# Antibody Fv variants against an HTH arsR-type domain-containing protein

The target is an HTH arsR-type domain-containing protein: MVPLYQAKTELFRALGNPVRIRVLELLYDSPKPVHRLLAEIPIEGSRLSQQLGILRGAGLVTARRDGNTVEYALSTGEVAELMATARRILAHLATGQEELLAELRVERAS

Starting Fv, numbered sequentially along each chain: VH: QVQLVQSGAEVKKPGASVKVSCKGSGYTFTDDELHWVRQAPGQRLEWIGEINPKNGKTKYNQKFKGRVTLTVDISASTAYMELSSLRSEDTAVYYCAREELLPLILTIAIWGQGTLVTVSS VL: DVVMTQSPLSLPVTPGEPASISCRSSQSLVNLDGLNLLNWYLQKPGQSPQLLIYGASKRASGVPDRFSGSGSGTDFTLKISRVEAEDVGVYYCMQLSHDPFTFGQGTKVEIK

Co-folded model of the target and the binder:
């Protein structure tokens, strides 16, 4: 059995790529076929294939057959919650930077 | 290791039915669709149909519709193909094969060993 | 049904020489994602088919790099850069783009 902190480390390593994050964001509201992912992420198909494989191997997305195409979805609602939480953290950090910048502008005006 | 192991050879008379089994191991049985393909002696391969083990949905080659039934037993990790009203033309090796969803594309890579069905009077 | 036509149907080769097999479909094999759903299989004597190439050009796991696939739409080619003794058997193309899935007639490759 792998210790939980090592499992968490591997999870965050799977998230630590801009293409993989963009895929998860596109899947936030609904499953998408591969051509929709390629339309929104202008990279070569071989590179998208690699990133989808990493996400699927990490258990963050699932694939299913839809006719003769492949469709992707987030594996659980918790993945969507994680993305939303990450967004809130970034918003909080940006608010702190705005408060600091406002203080610096007051000091220069004085 | 992923394996598909099929039932043994069968000899049948015209008009009978045959039921071939395909047991999957080394993977989660409900994750991937199973396909059935046959090959008559000296002939090309011929797709019979497919079954989704998760929900039991099937798709059949219209050539066999009405004579073929695909089923699964999830608890046994086993798929079945039943072909009825057998004719001498149905003499063939019958294969099951596992669909694999690669990141962008589906493929069919893992095949069972084949089951010879001989229909003779 | 989509008709798959292979040529040649018989291909005797000398070991170490190249081989080339053509597969033509009666309809385009491009799916909605822009991918060509065309597989190549080798069936060695007495064995089940084994996948060599998928998506017209991608090698399956464990397949030597002397095998390559090319083509799009309706015209496809399998090439073996240097034929080896273990490459003998019948090669099939298979389309997975249209119902029902269909196979070519096969190309028997054998050593002269």
């Amino acid at each position: 059995m792998v210790p939980l902190y090592q499992a968490k480390t591997e999870l965050f390593r799977a998230l630590g790529n801009p293409v993989r994050i963009r895929v998860l964001e596109l899947l936030y509201d609904s499953p998408k076929p591969v051509h929709r992912l390629l339309a929104e992420i202008p990279i070569e198909g071989s590179r998208l294939s690699q990133q989808l494989g990493i996400l699927r191997g990490a258990g963050l997305v699932t694939a299913r057959r839809d006719g003769n195409t492949v469709e992707y979805a987030l594996s659980t609602g918790e993945v969507a919650e994680l993305m939303a939480t990450a967004r809130r953290i970034l918003a909080h950090l940006a608010t702190g930077q705005e408060e600091l910048l406002a203080e610096l502008r007051v000091e220069r005006a004085s | 290791q992923v394996q598909l192991v099929q039932s043994g050879a069968e000899v049948k008379k015209p008009g009978a039915s045959v039921k071939v089994s395909c047991k999957g191991s080394g993977y989660t049985f409900t994750d991937d669709e199973l396909h059935w393909v046959r090959q008559a002696p000296g002939q090309r391969l011929e797709w019979i149909g497919e079954i989704n083990p998760k929900n039991g949905k099937t798709k059949y080659n219209q050539k066999f519709k009405g004579r073929v039934t695909l089923t699964v037993d999830i608890s046994a990790s086993t798929a079945y193909m039943e072909l009825s009203s057998l004719r001498s033309e149905d003499t063939a090796v019958y294969y099951c094969a596992r669909e694999e969803l690669l990141p962008l594309i589906l493929t069919i890579a893992i095949w069972g060993q084949g089951t010879l069905v001989t229909v003779s009077s | 049904d989509v008709v798959m036509t292979q040529s040649p149907l018989s291909l005797p080769v000398t070991p170490g020489e190249p081989a080339s097999i053509s597969c033509r479909s009666s309809q385009s094999l491009v799916n909605l994602d822009g991918l060509n759903l065309l597989n190549w299989y080798l069936q060695k004597p007495g064995q089940s088919p084994q996948l060599l190439i998928y998506g017209a050009s991608k090698r399956a796991s464990g397949v030597p790099d002397r095998f390559s696939g090319s083509g799009s739409g309706t015209d496809f080619t399998l090439k073996i850069s240097r034929v080896e003794a273990e490459d003998v058997g019948v090669y099939y193309c298979m389309q997975l783009s249209h119902d029902p899935f269909t196979f070519g007639q096969g190309t028997k490759v054998e050593i002269k």

All structures, and all gains, losses and neutral effects described here, are computational estimates rather than measurements.

## Heavy L101E + light N31T + light L32Y

Under heavy L101E + light N31T + light L32Y, the interface is predicted to become weaker than in the starting design. Heavy L101, in CDR-H3, lies against target A63, R64 and R65. In CDR-L1, light N31 hydrogen-bonds to the backbone of target N68, while light L32 is peripheral. The mutant cannot be placed reliably on the target, so lost nonpolar packing and a lost hydrogen bond are only possible causes.

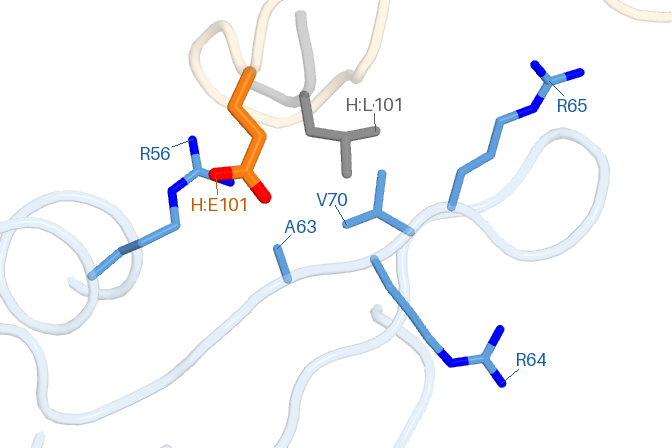
Heavy L101E is overlaid on the earlier pose, with the old side chain gray, the new one orange and target R56, A63, R64, R65 and V70 blue. Throughout, dashed lines are the polar contacts of just the one model drawn; a bond that most other predictions lack is treated as absent in the text.

## Heavy L102I + heavy P103G + light L32A

If heavy L102I + heavy P103G + light L32A is introduced, the computed verdict for binding is impairment. Heavy P103 rests on target S49, and its backbone hydrogen-bonds to target Y72; both leucines make only marginal contact. No dependable pose emerges, but glycine may loosen a CDR-H3 turn that proline holds in shape.

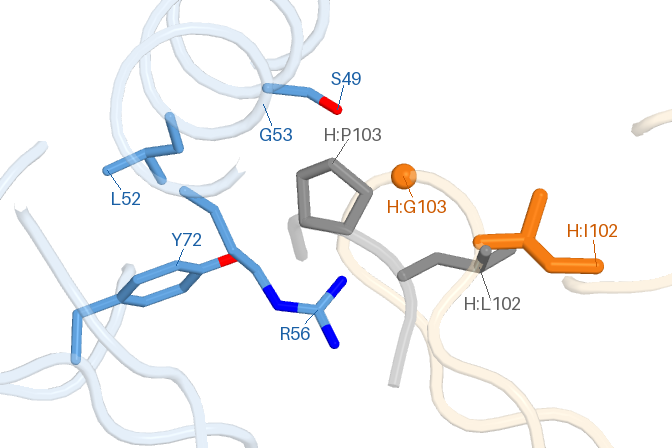
Heavy P103G + heavy L102I is shown with target S49, L52, G53, R56 and Y72.

## Heavy E33Y

There is reason to expect that heavy E33Y makes binding stronger. This CDR-H1 position trades a salt bridge with target R65 for packing against the same residue. Heavy E50 and E99 already pair with that arginine, so an aromatic surface may be more useful than another negative charge. The mutation is carried forward.

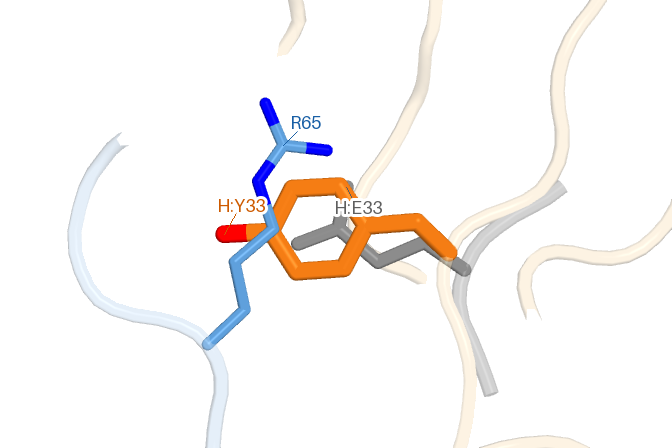
Heavy E33Y is shown beside target R65.

## Heavy P103L + light L37V + light S97K

Under heavy P103L + light L37V + light S97K, the modelled interface becomes much weaker than in the best design so far. Before mutation, light L37 touches target N68, and the backbone of light S97 in CDR-L3 hydrogen-bonds to it. The new binding geometry is uncertain. A shorter valine and a long, charged lysine could disturb this site, while CDR-H3 also loses its proline.

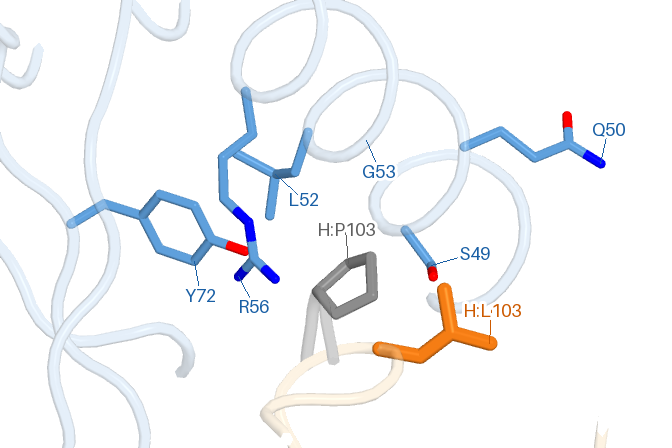
Heavy P103L is overlaid on the earlier pose near target S49, Q50, R56 and Y72.

## Heavy L102V

If heavy L102V is introduced, the prediction is a severe impairment of binding. The leucine only grazes target R56, V70 and Y72, and the mutant has no reliable pose, so contacts do not explain the effect. Valine branches close to the backbone and may alter the conformation of CDR-H3.

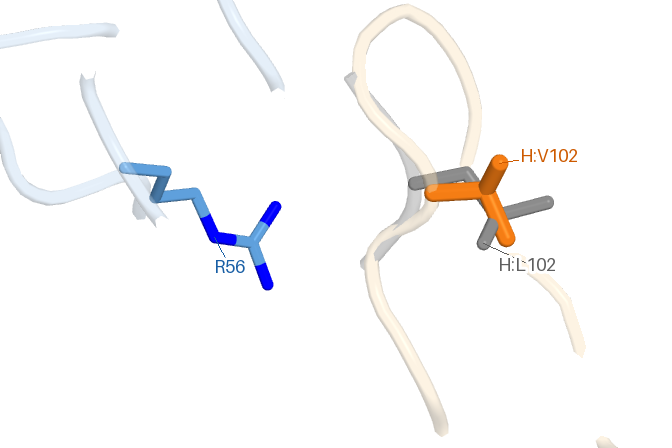
Heavy L102V is shown with target R56.

## Heavy E99R + heavy P103A + light F101T

There is reason to expect that heavy E99R + heavy P103A + light F101T makes binding much weaker. Heavy E99, in CDR-H3, forms a salt bridge with target R65, which light F101 scarcely reaches. No trustworthy complex is obtained. Repulsion between arginines is a plausible cause, but its share cannot be separated from that of the other mutations.

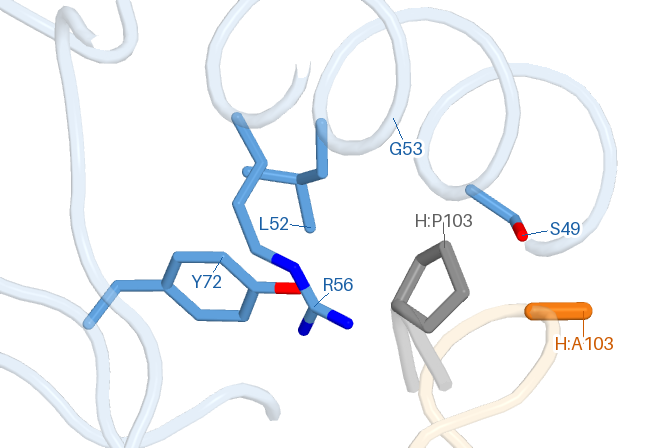
Heavy P103A is overlaid on the earlier pose near target S49, L52, R56 and Y72.

## Light L35F + light L96S

Under light L35F + light L96S, the interface is predicted to become stronger. Light L35 in CDR-L1 has no stable contact, whereas phenylalanine reaches target V34 and L38, a nonpolar patch on a helix. Light position 96 stays at the fringe of target N68.

CDR-H3 also adjusts: heavy L101, L104 and L106 gain packing on target R56, L48 and V70, respectively. Heavy L101 stops packing against target R64 and R65, as does heavy E99 against the latter. Covering the helical patch is the likeliest source of the gain, although neither mutation is tested alone. Both are carried forward.

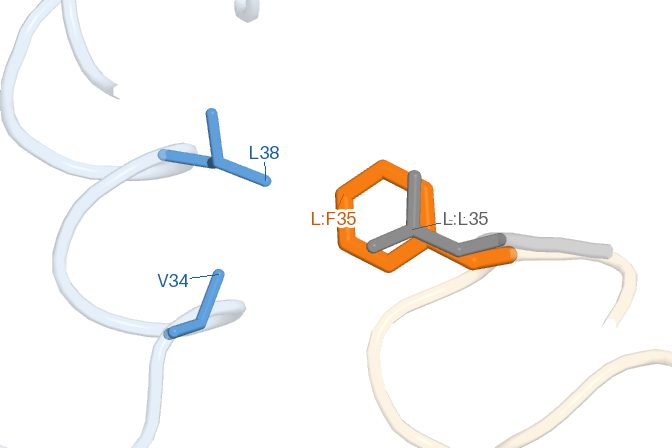
Light L35F is shown with target V34 and L38.

## Heavy E99R + heavy L104V + light D33Y

If heavy E99R + heavy L104V + light D33Y is introduced, the computed verdict is a large loss of binding. Heavy L104 fits against target V34, G45, L48 and S49. Light D33 hydrogen-bonds to target H35 and to the backbone at target H35 and V70. The mutant's placement is unresolved, but valine may fall short, tyrosine may disrupt the hydrogen bonds, and arginine may repel target R65.

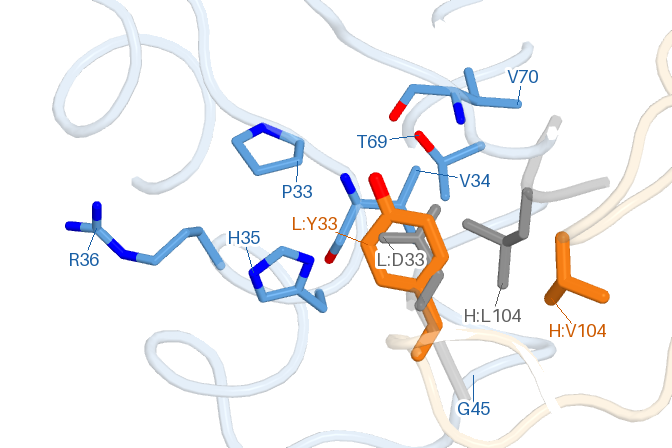
Light D33Y + heavy L104V is overlaid on the earlier pose near target V34, H35, G45, T69 and V70.

## Heavy P103T + light F35Y + light L37M

There is reason to expect that heavy P103T + light F35Y + light L37M weakens binding greatly. Heavy T103 contacts target S46 and S49, and its backbone hydrogen bond moves from target Y72 to S49. Light Y35 no longer packs against target V34 and L38, perhaps because its hydroxyl suits that patch poorly, and light M37 only brushes target N68. New packing by heavy E99 and L106 apparently does not compensate.

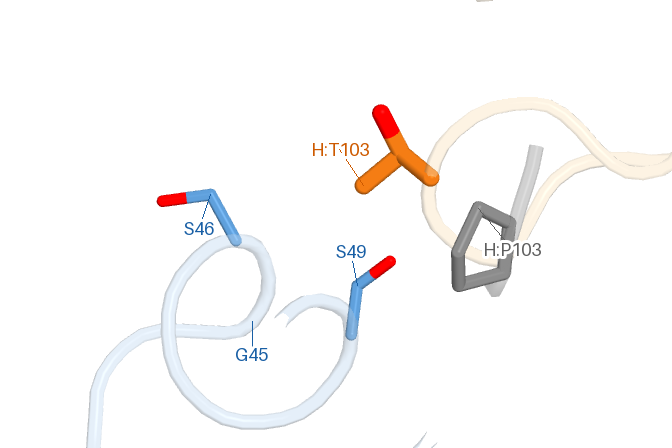
Heavy P103T is shown with target G45, S46 and S49, with the old binder overlaid on the new pose.

## Heavy N52D

Under heavy N52D, the predicted interface becomes neither appreciably stronger nor weaker. Neither asparagine nor aspartate at this CDR-H2 position contacts the target consistently, which probably explains why the added charge matters little. The best design so far is unchanged.

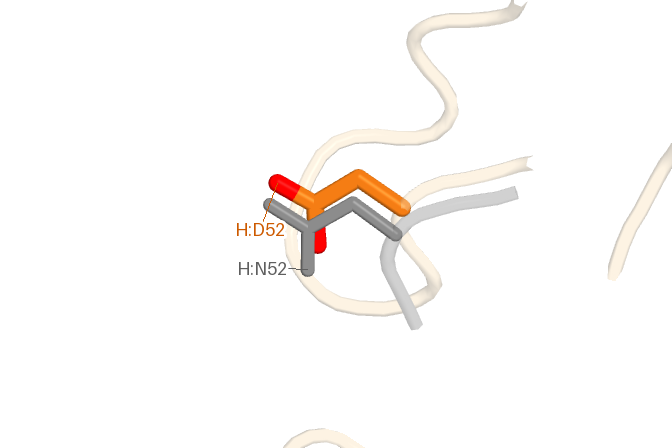
Heavy N52D is shown with no target residue close enough to be drawn.

## Heavy I105G + heavy L106F + light F35L

If heavy I105G + heavy L106F + light F35L is introduced, the expected result is impaired binding. Restoring leucine at light position 35 gives up target V34 and L38, consistent with a useful role for phenylalanine. Heavy F106 keeps contact with target R65 but exchanges target V70 for N68, and heavy L104 loses target L48. Heavy position 105 remains peripheral, though glycine could make the loop more flexible.

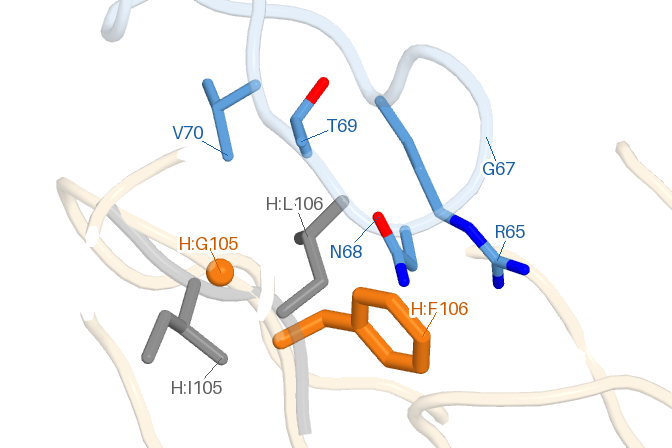
Heavy L106F + heavy I105G is shown with target R65, G67, N68, T69 and V70.

## Heavy E99R

There is reason to expect that heavy E99R alone makes binding much weaker. It replaces a salt-bridge partner of target R65 with a like charge, and no convincing pose remains, suggesting repulsion or crowding. This mutation could suffice to explain both earlier designs that contain it, so they say little about their other mutations.

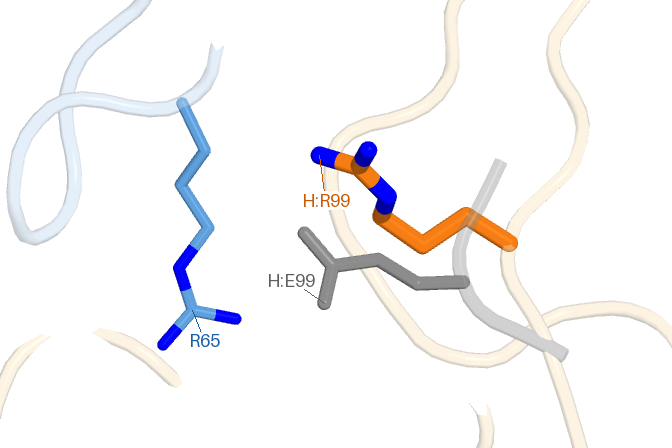
Heavy E99R is overlaid on the earlier pose beside target R65.

## Heavy E50W + heavy I105Y + light L37T

Under heavy E50W + heavy I105Y + light L37T, the interface is computed to become far weaker. Heavy E50 in CDR-H2 forms a salt bridge with target R65, heavy I105 skims target V70, and light L37 lies against target N68. The new contacts cannot be assigned with confidence. Tryptophan removes a complementary charge and adds bulk, which may contribute alongside the other changes.

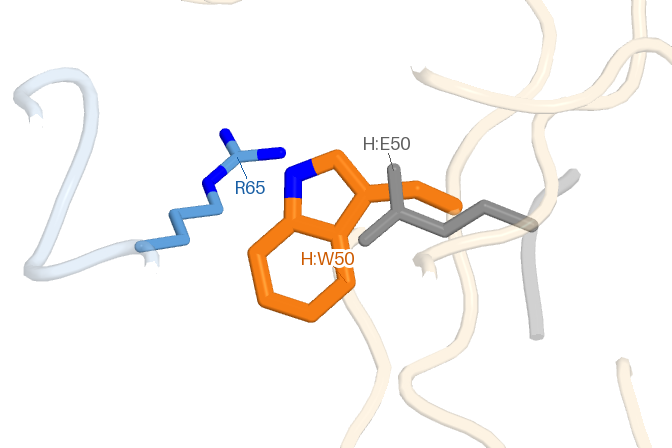
Heavy E50W is shown with target R65.

## Heavy D32H + heavy N52D + heavy L101V

If heavy D32H + heavy N52D + heavy L101V is introduced, the predicted verdict for binding is improvement. Heavy V101 keeps the leucine's packing on target A63 and V70, adds target R64, and meets target R56 through a backbone hydrogen bond instead of packing. Heavy E99 and L106 gain packing on target R65 and N68, respectively, while heavy L104 loses target L48.

Heavy positions 32 and 52 have no stable contact before or after, and heavy N52D is about neutral alone. A better fit of the compact valine against the target strand is therefore plausible, although an indirect effect of heavy D32H is not excluded. All three mutations are carried forward.

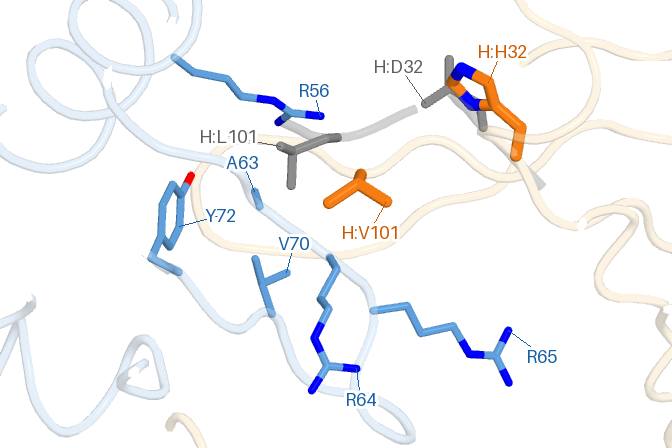
Heavy L101V + heavy D32H is shown with target R56, A63, R64, R65, V70 and Y72.

## Heavy Y33W + heavy H35D + heavy L102W

There is reason to expect that heavy Y33W + heavy H35D + heavy L102W makes binding much weaker than in the best design so far. Heavy W33 still lies against target R65, while heavy D35 and W102 lose their predecessors' faint contacts. These direct changes seem too small to explain the outcome. Heavy E99, V101 and L106 also lose packing on target R65, R64 and N68, respectively, suggesting that added bulk or charge unsettles CDR-H3.

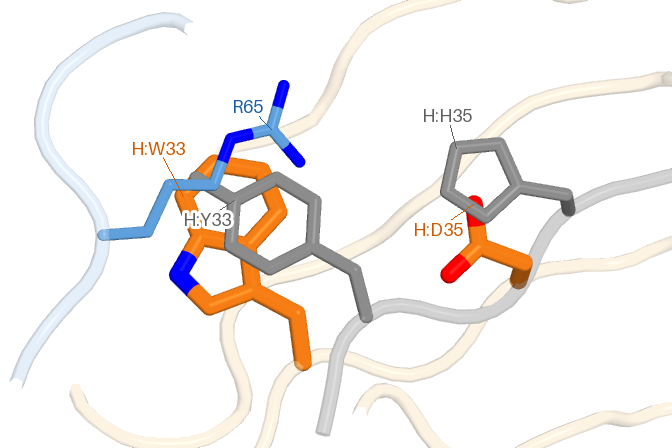
Heavy Y33W + heavy H35D is shown with target R65.

## Accumulated mutations

The best design overall carries heavy D32H + E33Y + N52D + L101V and light L35F + L96S. It is predicted to bind far better than the starting design, with moderate confidence in the modelled interface.

Its sequence is: VH: QVQLVQSGAEVKKPGASVKVSCKGSGYTFTDHYLHWVRQAPGQRLEWIGEIDPKNGKTKYNQKFKGRVTLTVDISASTAYMELSSLRSEDTAVYYCAREEVLPLILTIAIWGQGTLVTVSS VL: DVVMTQSPLSLPVTPGEPASISCRSSQSLVNLDGFNLLNWYLQKPGQSPQLLIYGASKRASGVPDRFSGSGSGTDFTLKISRVEAEDVGVYYCMQSSHDPFTFGQGTKVEIK

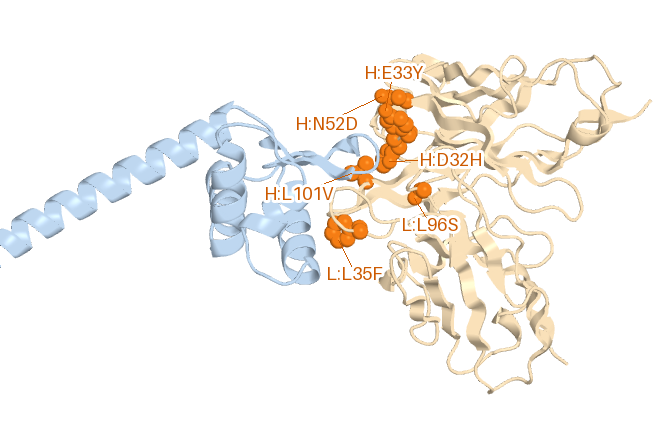
The whole complex is shown with the target pale blue, the binder pale orange and side chains that differ from the start as orange spheres.

## What the target favors in a binder

The predictions favor surrounding target R65 with acidic side chains at heavy 50 and 99, tyrosine at heavy 33 and leucine at heavy 106. Along the neighboring strand surface, they favor a compact nonpolar residue such as valine at heavy 101. On the helices, the preferred design places light F35 against target V34 and L38, and heavy P103 and L104 against target S49. It also retains light D33 for hydrogen bonds to target H35, and light N31, L37 and S97 around target N68.

The clearest changes to avoid are arginine at heavy 99 and valine at heavy 102, a position that matters despite its sparse contacts. With less certainty, because the evidence comes from combined mutations, the predictions also disfavor replacing heavy P103, light F35 or light L37, placing an acid at heavy 101, and introducing tryptophan at heavy 50 or 102.